Minibinder mutations against a Castellaniella DUF192 protein

The site on this DUF192 domain-containing protein from Castellaniella sp. posed a problem of mixed chemistry. Aromatic and sulfur-containing side chains lay among polar and charged ones, so a binder had to cover greasy surface without leaving buried polar groups unpaired.

Target sequence: MTTSYLPRLTRAMTLAAIAAAAPAVAQNPLPEQALRVGPHTIRVERADTPYTQSQGLMYRHDLDEDAGMLFEFDATDTLCFWMKNTLIPLSIAFIHEQRIVDIQDMQPLTTESHCSAYPANQALEMNQGWFARHGIRVGDPIGKIPSVPPTPSGPGALNRDFAPQSPN

Starting minibinder, 75 residues: MTLKEFVKKPADDLKEMVELYKSGKMGSEDDRKMIRSNIIILIKVVENALAESDEDREFHLEALAFLKSLLEQVS

Modelled complex:
Amino acid sequence: MTTSYLPRLTRAMTLAAIAAAAPAVAQNPLPEQALRVGPHTIRVERADTPYTQSQGLMYRHDLDEDAGMLFEFDATDTLCFWMKNTLIPLSIAFIHEQRIVDIQDMQPLTTESHCSAYPANQALEMNQGWFARHGIRVGDPIGKIPSVPPTPSGPGALNRDFAPQSPN
Amino acid sequence: MTLKEFVKKPADDLKEMVELYKSGKMGSEDDRKMIRSNIIILIKVVENALAESDEDREFHLEALAFLKSLLEQVS
């Protein structure tokens, strides 16, 4: 008797009915927020949870010219990225204390290590070449993303990760 | 993509990368840091899943133990 597929199929059918409430949310674009990069304003999705940081821009087929993803980590350290499962060419800017400390180009579908040359706690991914095209260099400032005040009551108070910050 | 499916693929990729690191085919300090960083982030994804729901709990417990073992291999 092949127990690996019969009991799991039965249990999976029960769990699938429960799991139907858990769609693949990370494949949908996150809400965008405005971010200053030097004199320019871009739109970013925020990767500020382990799930969004792990997903990144994987499987995206395109990214608007002035759209990006801002990765935000709890600690300042050497940050290391790869492009395994990322389909579009990207540039990454590593950020510490609202300043760009390193910029690297990254090729799609590669496992080459891209580690920050200096400790950083944020990273900004854009379409490859965006920084060069807009005259953005190491040392240039990055704006702050405004926090949304917590809702005093109601369901939103428990959903800080569910209702990410958006530019207004 | 379900969370279980989301965890499975990166976990398998990280196993492959750890084997390449151990064999010396990816032996740089930057390679070590990159592999460790990705394992640590995925551990946090699995830990959050365990904290938020009993959905696929056995899978997530097994994935967590597996990822922690990988992390030790690149310490």

All structures and shifts in binding came from prediction, not experiment. Each mutant was made from the working design, the best binder up to that point, and compared with it. Mutations were carried forward only where stated.

Mutant 1 had tyrosine in place of Asp13, a first-helix residue that lay against target Lys84 and hydrogen-bonded to target Asn85. Computed binding went down. The binder could not be placed reliably, perhaps because a bulky ring could not reproduce the small carboxylate's polar contacts.

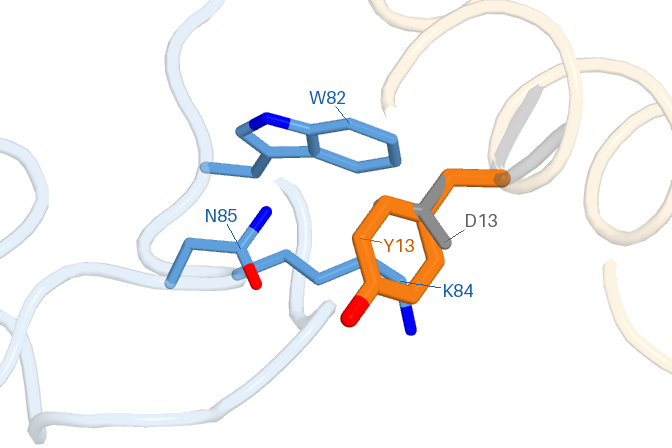
Tyrosine (orange) in place of Asp13 (gray), overlaid on the earlier pose, with target Trp82, Lys84 and Asn85 (blue). Here and below, any dashes link polar atoms that lie close in one sampled model; the text counts only contacts that most of the models share.

Mutant 2 carried valine in place of Phe6, whose ring rested on target Tyr51, Ser54 and Gln55. The mutation was computed to be unfavorable. No dependable complex emerged, but valine was probably too short to cover that stretch of target helix.

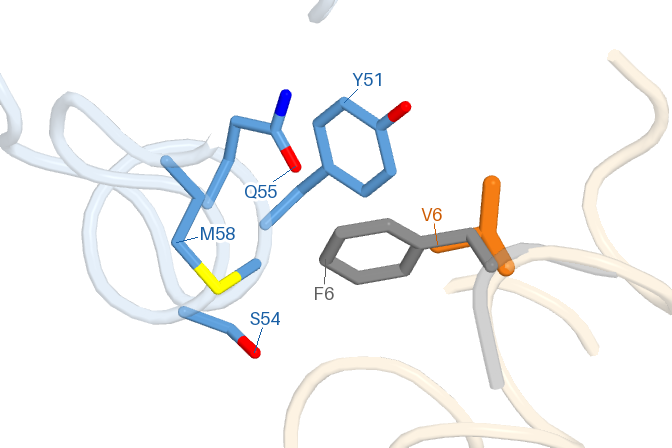
Valine in place of Phe6, overlaid on the earlier pose, with target Tyr51, Ser54, Gln55 and Met58.

Mutant 3 combined leucine in place of Asp31 with aspartate in place of Lys44, both on the second helix. Asp31 had hydrogen-bonded to target Ser113, and Lys44 had leaned on target Pro50. The result was a predicted loss. The binding geometry was uncertain, and disrupting either contact could have been responsible.

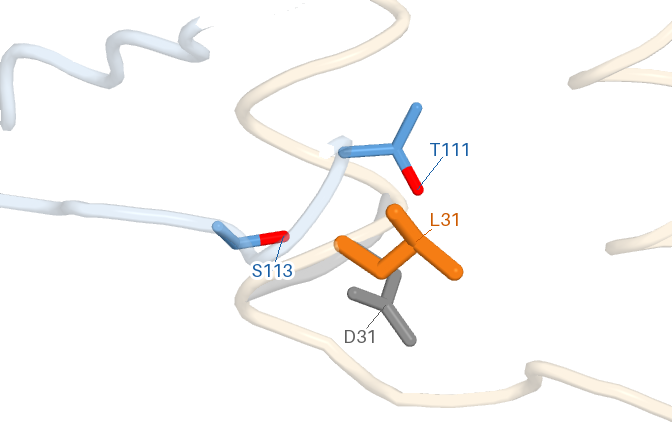
Leucine in place of Asp31, overlaid on the earlier pose, with target Thr111 and Ser113.

Mutant 4 had leucine in place of Lys9, which only grazed target Tyr59 and Asn85. It was less likely to bind, by the model. Its contacts could not be assigned, though leucine may have suited this partly polar edge poorly.

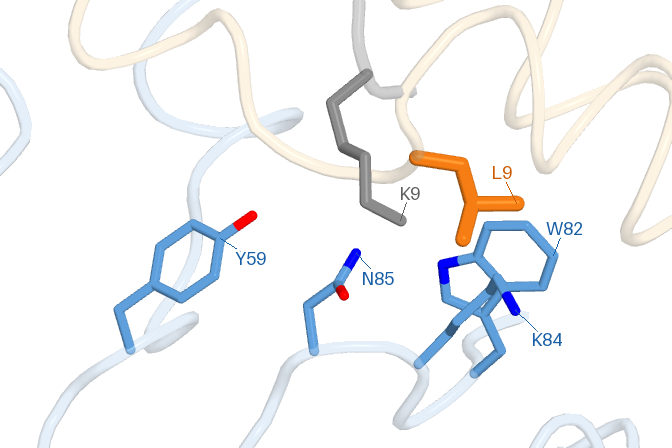
Leucine in place of Lys9, overlaid on the earlier pose, with target Tyr59, Trp82, Lys84 and Asn85.

Mutant 5 put asparagine in place of Asp30, which sat against target Cys115. Computed binding went up, and the mutation joined the working design. The binder shifted while Asn30 kept the same contact, suggesting that a neutral amide suited this spot better than a negative charge.

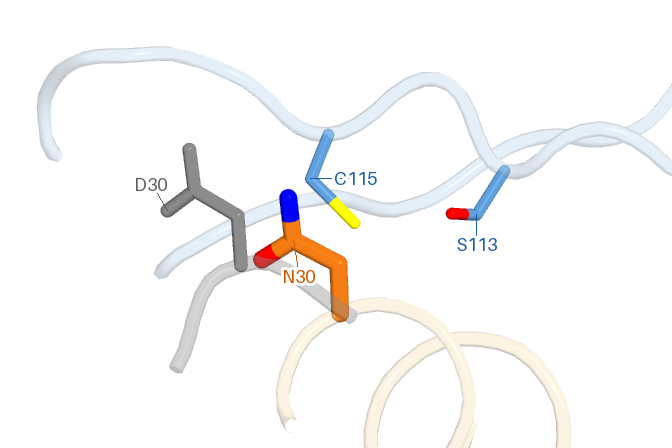
Asparagine in place of Asp30, with target Ser113 and Cys115.

Mutant 6 carried lysine in place of Asn38, which brushed target Cys80 and Trp82. Computed binding was essentially unchanged. Lys38 settled against target Trp82, but the binder moved and its Leu14 left that ring, so the effects may have cancelled.

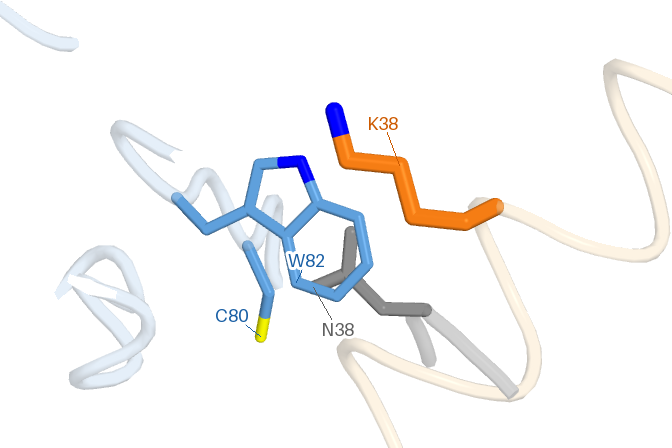
Lysine in place of Asn38, with target Cys80 and Trp82.

Mutant 7 had arginine in place of Glu16, which lay just within reach of target Lys84. A large predicted loss followed. No trustworthy arrangement was found, but turning a negative charge positive beside a lysine plausibly replaced attraction with repulsion.

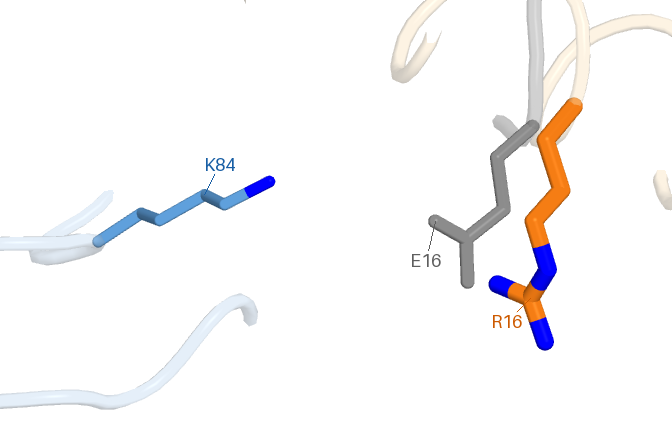
Arginine in place of Glu16, with target Lys84.

Mutant 8 paired aspartate in place of Asn38 with proline in place of Leu42. Asn38 had lightly touched target Cys80 and Trp82, and Leu42 had skimmed target Ser54. The pair was computed to be strongly unfavorable, and the binder's position was unresolved. Proline may have distorted the second helix, although a carboxylate near the target's tryptophan could also have been costly.

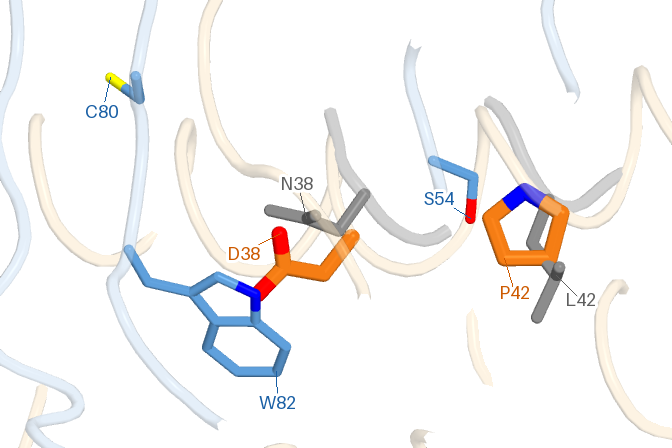
Aspartate and proline in place of Asn38 and Leu42, overlaid on the earlier pose, with target Ser54, Cys80 and Trp82.

Mutant 9 put asparagine in place of Lys33, which rested on target Thr78. Computed binding went down sharply, with no reliable placement. Lysine's reach or charge may have mattered, but its modest contact did not explain so large an effect.

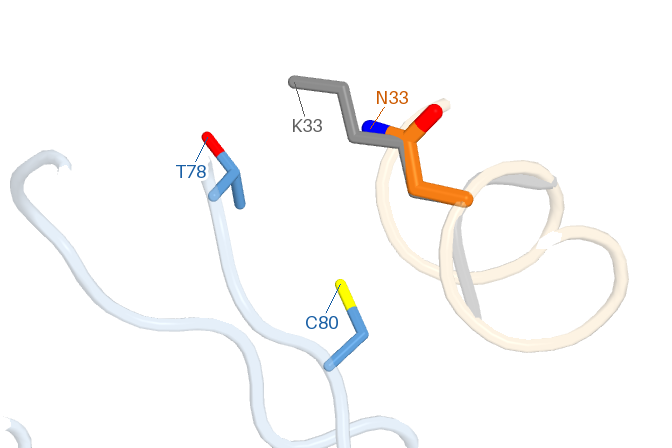
Asparagine in place of Lys33, overlaid on the earlier pose, with target Thr78 and Cys80.

Mutant 10 had methionine in place of Pro10, which made no lasting contact with the target. The predicted gain was large, and this became the working design. Met10 reached target Met58 as the binder repositioned. Binder Met1 met target Tyr59 and binder Lys9 hydrogen-bonded to target Asn85, while binder Ile41 left target Gln53. Both the added hydrophobic contact and the removal of a proline from the first helix probably helped.

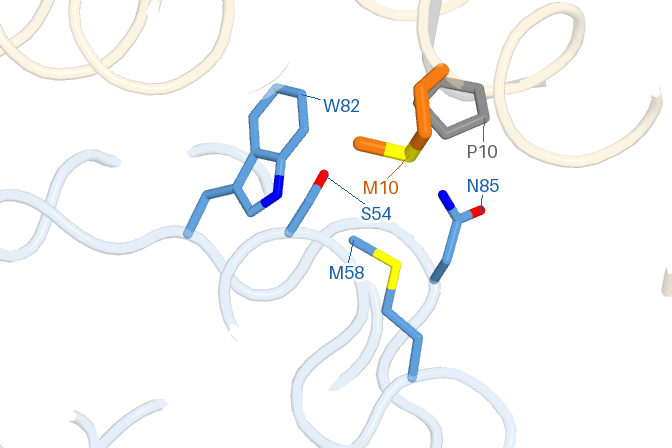
Methionine in place of Pro10, with the old binder overlaid on the new pose beside target Ser54, Met58, Trp82 and Asn85.

Mutant 11 carried phenylalanine in place of both Glu16 and Lys33. By then Glu16 formed a salt bridge with target Lys84, while Lys33 grazed target Thr78 and Cys80. It was far less likely to bind, by the model. Phe16 found no stable partner, and Phe33 scarcely reached target Cys80. Binder Asp13 took over the salt bridge, and binder Leu14 came off target Trp82. Both positions seemed to favor their original charged residues, though their shares of the loss could not be separated.

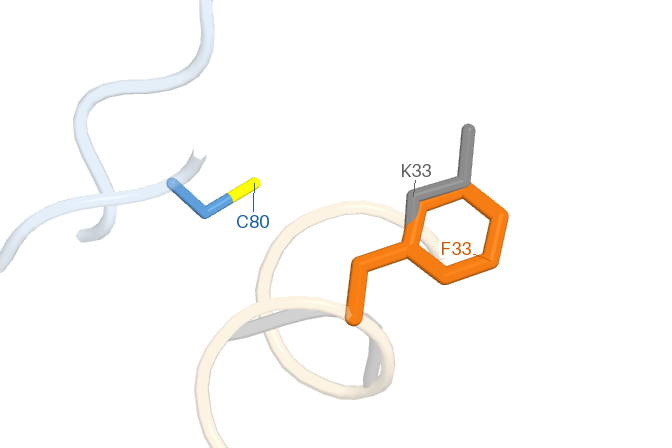
Phenylalanine in place of Lys33, with the old binder overlaid on the new pose beside target Cys80.

Mutant 12 put aspartate in place of Met17, which lay across target Trp82 and Thr111. Computed binding went down steeply. Asp17 still touched target Trp82 and formed a salt bridge with target Lys84. The shifted binder gained contacts through its Phe6 and Asp13, but its Met34 lost target Phe81. The new interactions apparently could not replace methionine's nonpolar coverage.

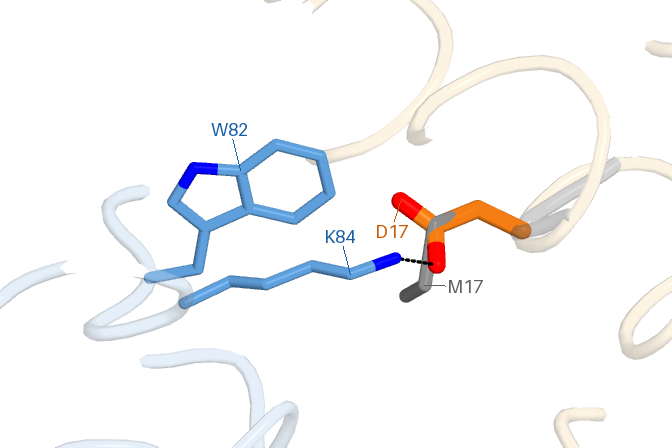
Aspartate in place of Met17, with the old binder overlaid on the new pose beside target Trp82 and Lys84.

Mutant 13 had alanine in place of Val45, which contacted target Pro50 and Tyr51. Predicted binding held about level. Alanine kept those contacts as the binder adjusted, so a methyl group seemed sufficient there.

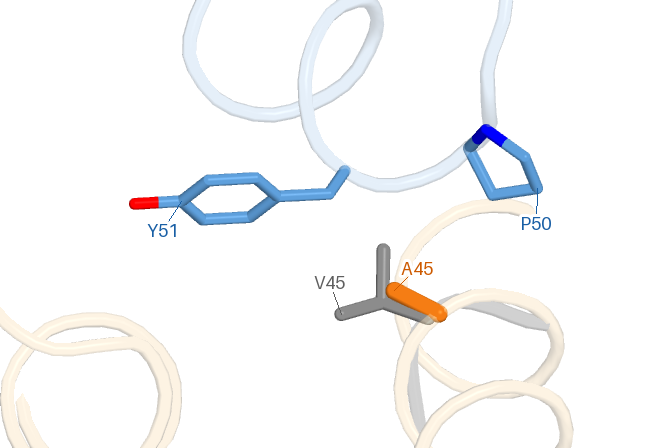
Alanine in place of Val45, with the old binder overlaid on the new pose beside target Pro50 and Tyr51.

Mutant 14 combined methionine in place of Asp31, the hydrogen-bond partner of target Ser113, with leucine in place of Ile40, which had no consistent target contact. The combination was computed to be unfavorable. Met31 only brushed target Ser113, and Leu40 remained unengaged. The missing hydrogen bond was the likelier cause, consistent with mutant 3, although neither mutant isolated it.

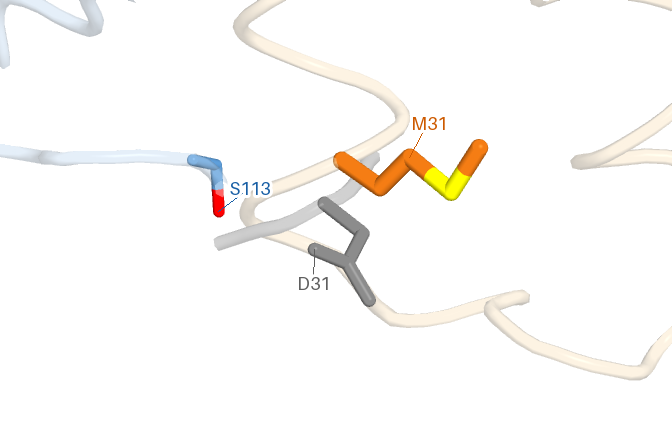
Methionine in place of Asp31, with target Ser113.

Mutant 15 carried glutamine in place of Asn48, at the fringe of target Pro50. There was no clear predicted gain or loss. Binder Lys33 gained contact with target Cys80, but Gln48 stayed peripheral, which probably made its extra length unimportant.

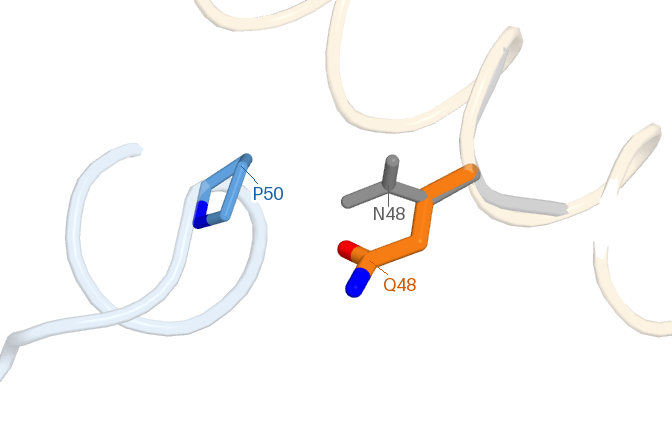
Glutamine in place of Asn48, with the old binder overlaid on the new pose beside target Pro50.

Mutant 16 had serine in place of Met10 and glutamate in place of Asn30, residues that had touched target Met58 and Cys115, respectively. Computed binding went down. Glu30 stayed against target Cys115, but Ser10 made no persistent contact, and binder Leu14 slipped off target Trp82. Lost hydrophobic contact, the restored negative charge or both could have contributed.

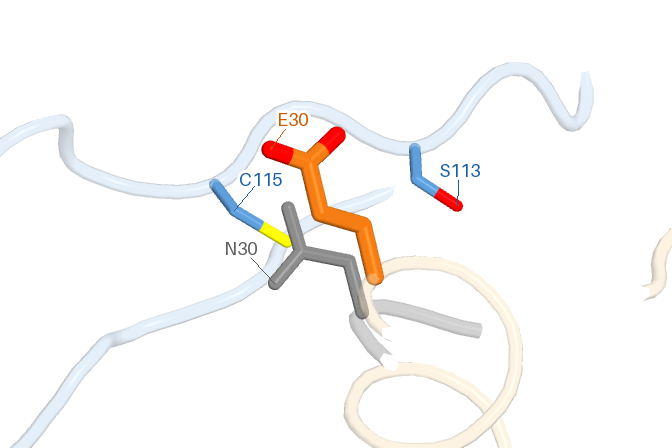
Glutamate in place of Asn30, with target Ser113 and Cys115.

Mutant 17 paired lysine in place of Asn38 with glutamine in place of Leu42. Asn38 by then rested on target Trp82, while Leu42 only skimmed target Ser54. The mutant was more likely to bind, by the model, and both mutations were kept. In the shifted complex, Lys38 lay along target Phe81 and Trp82, and Gln42 hydrogen-bonded to target Ser54. Lysine alone had made little difference in mutant 6, which hinted at a role for the new hydrogen bond, but that comparison used an earlier working design, so the credit belonged to the pair.

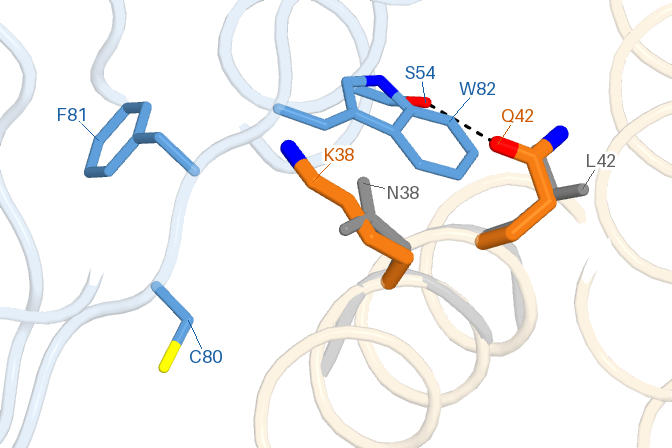
Lysine and glutamine in place of Asn38 and Leu42, with the old binder overlaid on the new pose beside target Ser54, Cys80, Phe81 and Trp82.

Mutant 17 was the best design overall, with a large predicted gain over the start and a confidently modelled interface. Its retained mutations were Met10, Asn30, Lys38 and Gln42.

Final sequence: MTLKEFVKKMADDLKEMVELYKSGKMGSENDRKMIRSKIIIQIKVVENALAESDEDREFHLEALAFLKSLLEQVS

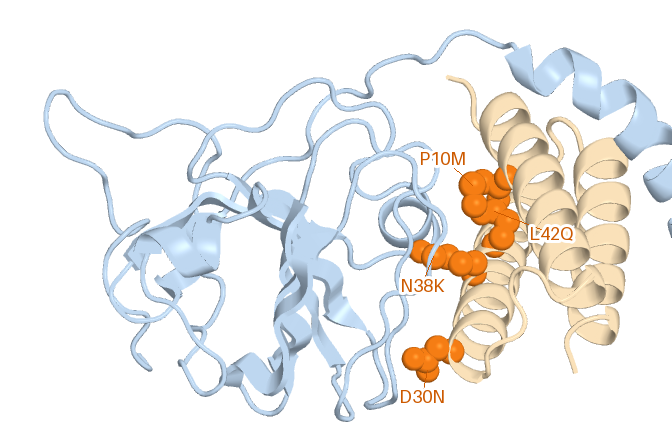
The final complex, with the target pale blue, the binder pale orange and side chains that differ from the start as orange spheres.

Taken together, the predictions favored a binder with a nonpolar center spread over two helices. Its aromatic Phe6 covered the target helix around Tyr51, and its long, hydrophobic Met10 reached target Met58. Binder Met10, Leu14, Met17 and Met34 surrounded target Trp82, joined by the long side chain of Lys38. Around that center, the favored binder residues were polar: acids at 13 and 16 near target Lys84, hydrogen-bonding side chains at 9, 31 and 42 for target Asn85, Ser113 and Ser54, a neutral amide at 30 and lysine at 33. Positions 45 and 48 tolerated conservative mutations. The predictions argued against proline within the contact helices, a small residue at 6, an acid at 17, a positive charge at 16 and greasy replacements for the polar partners at the rim.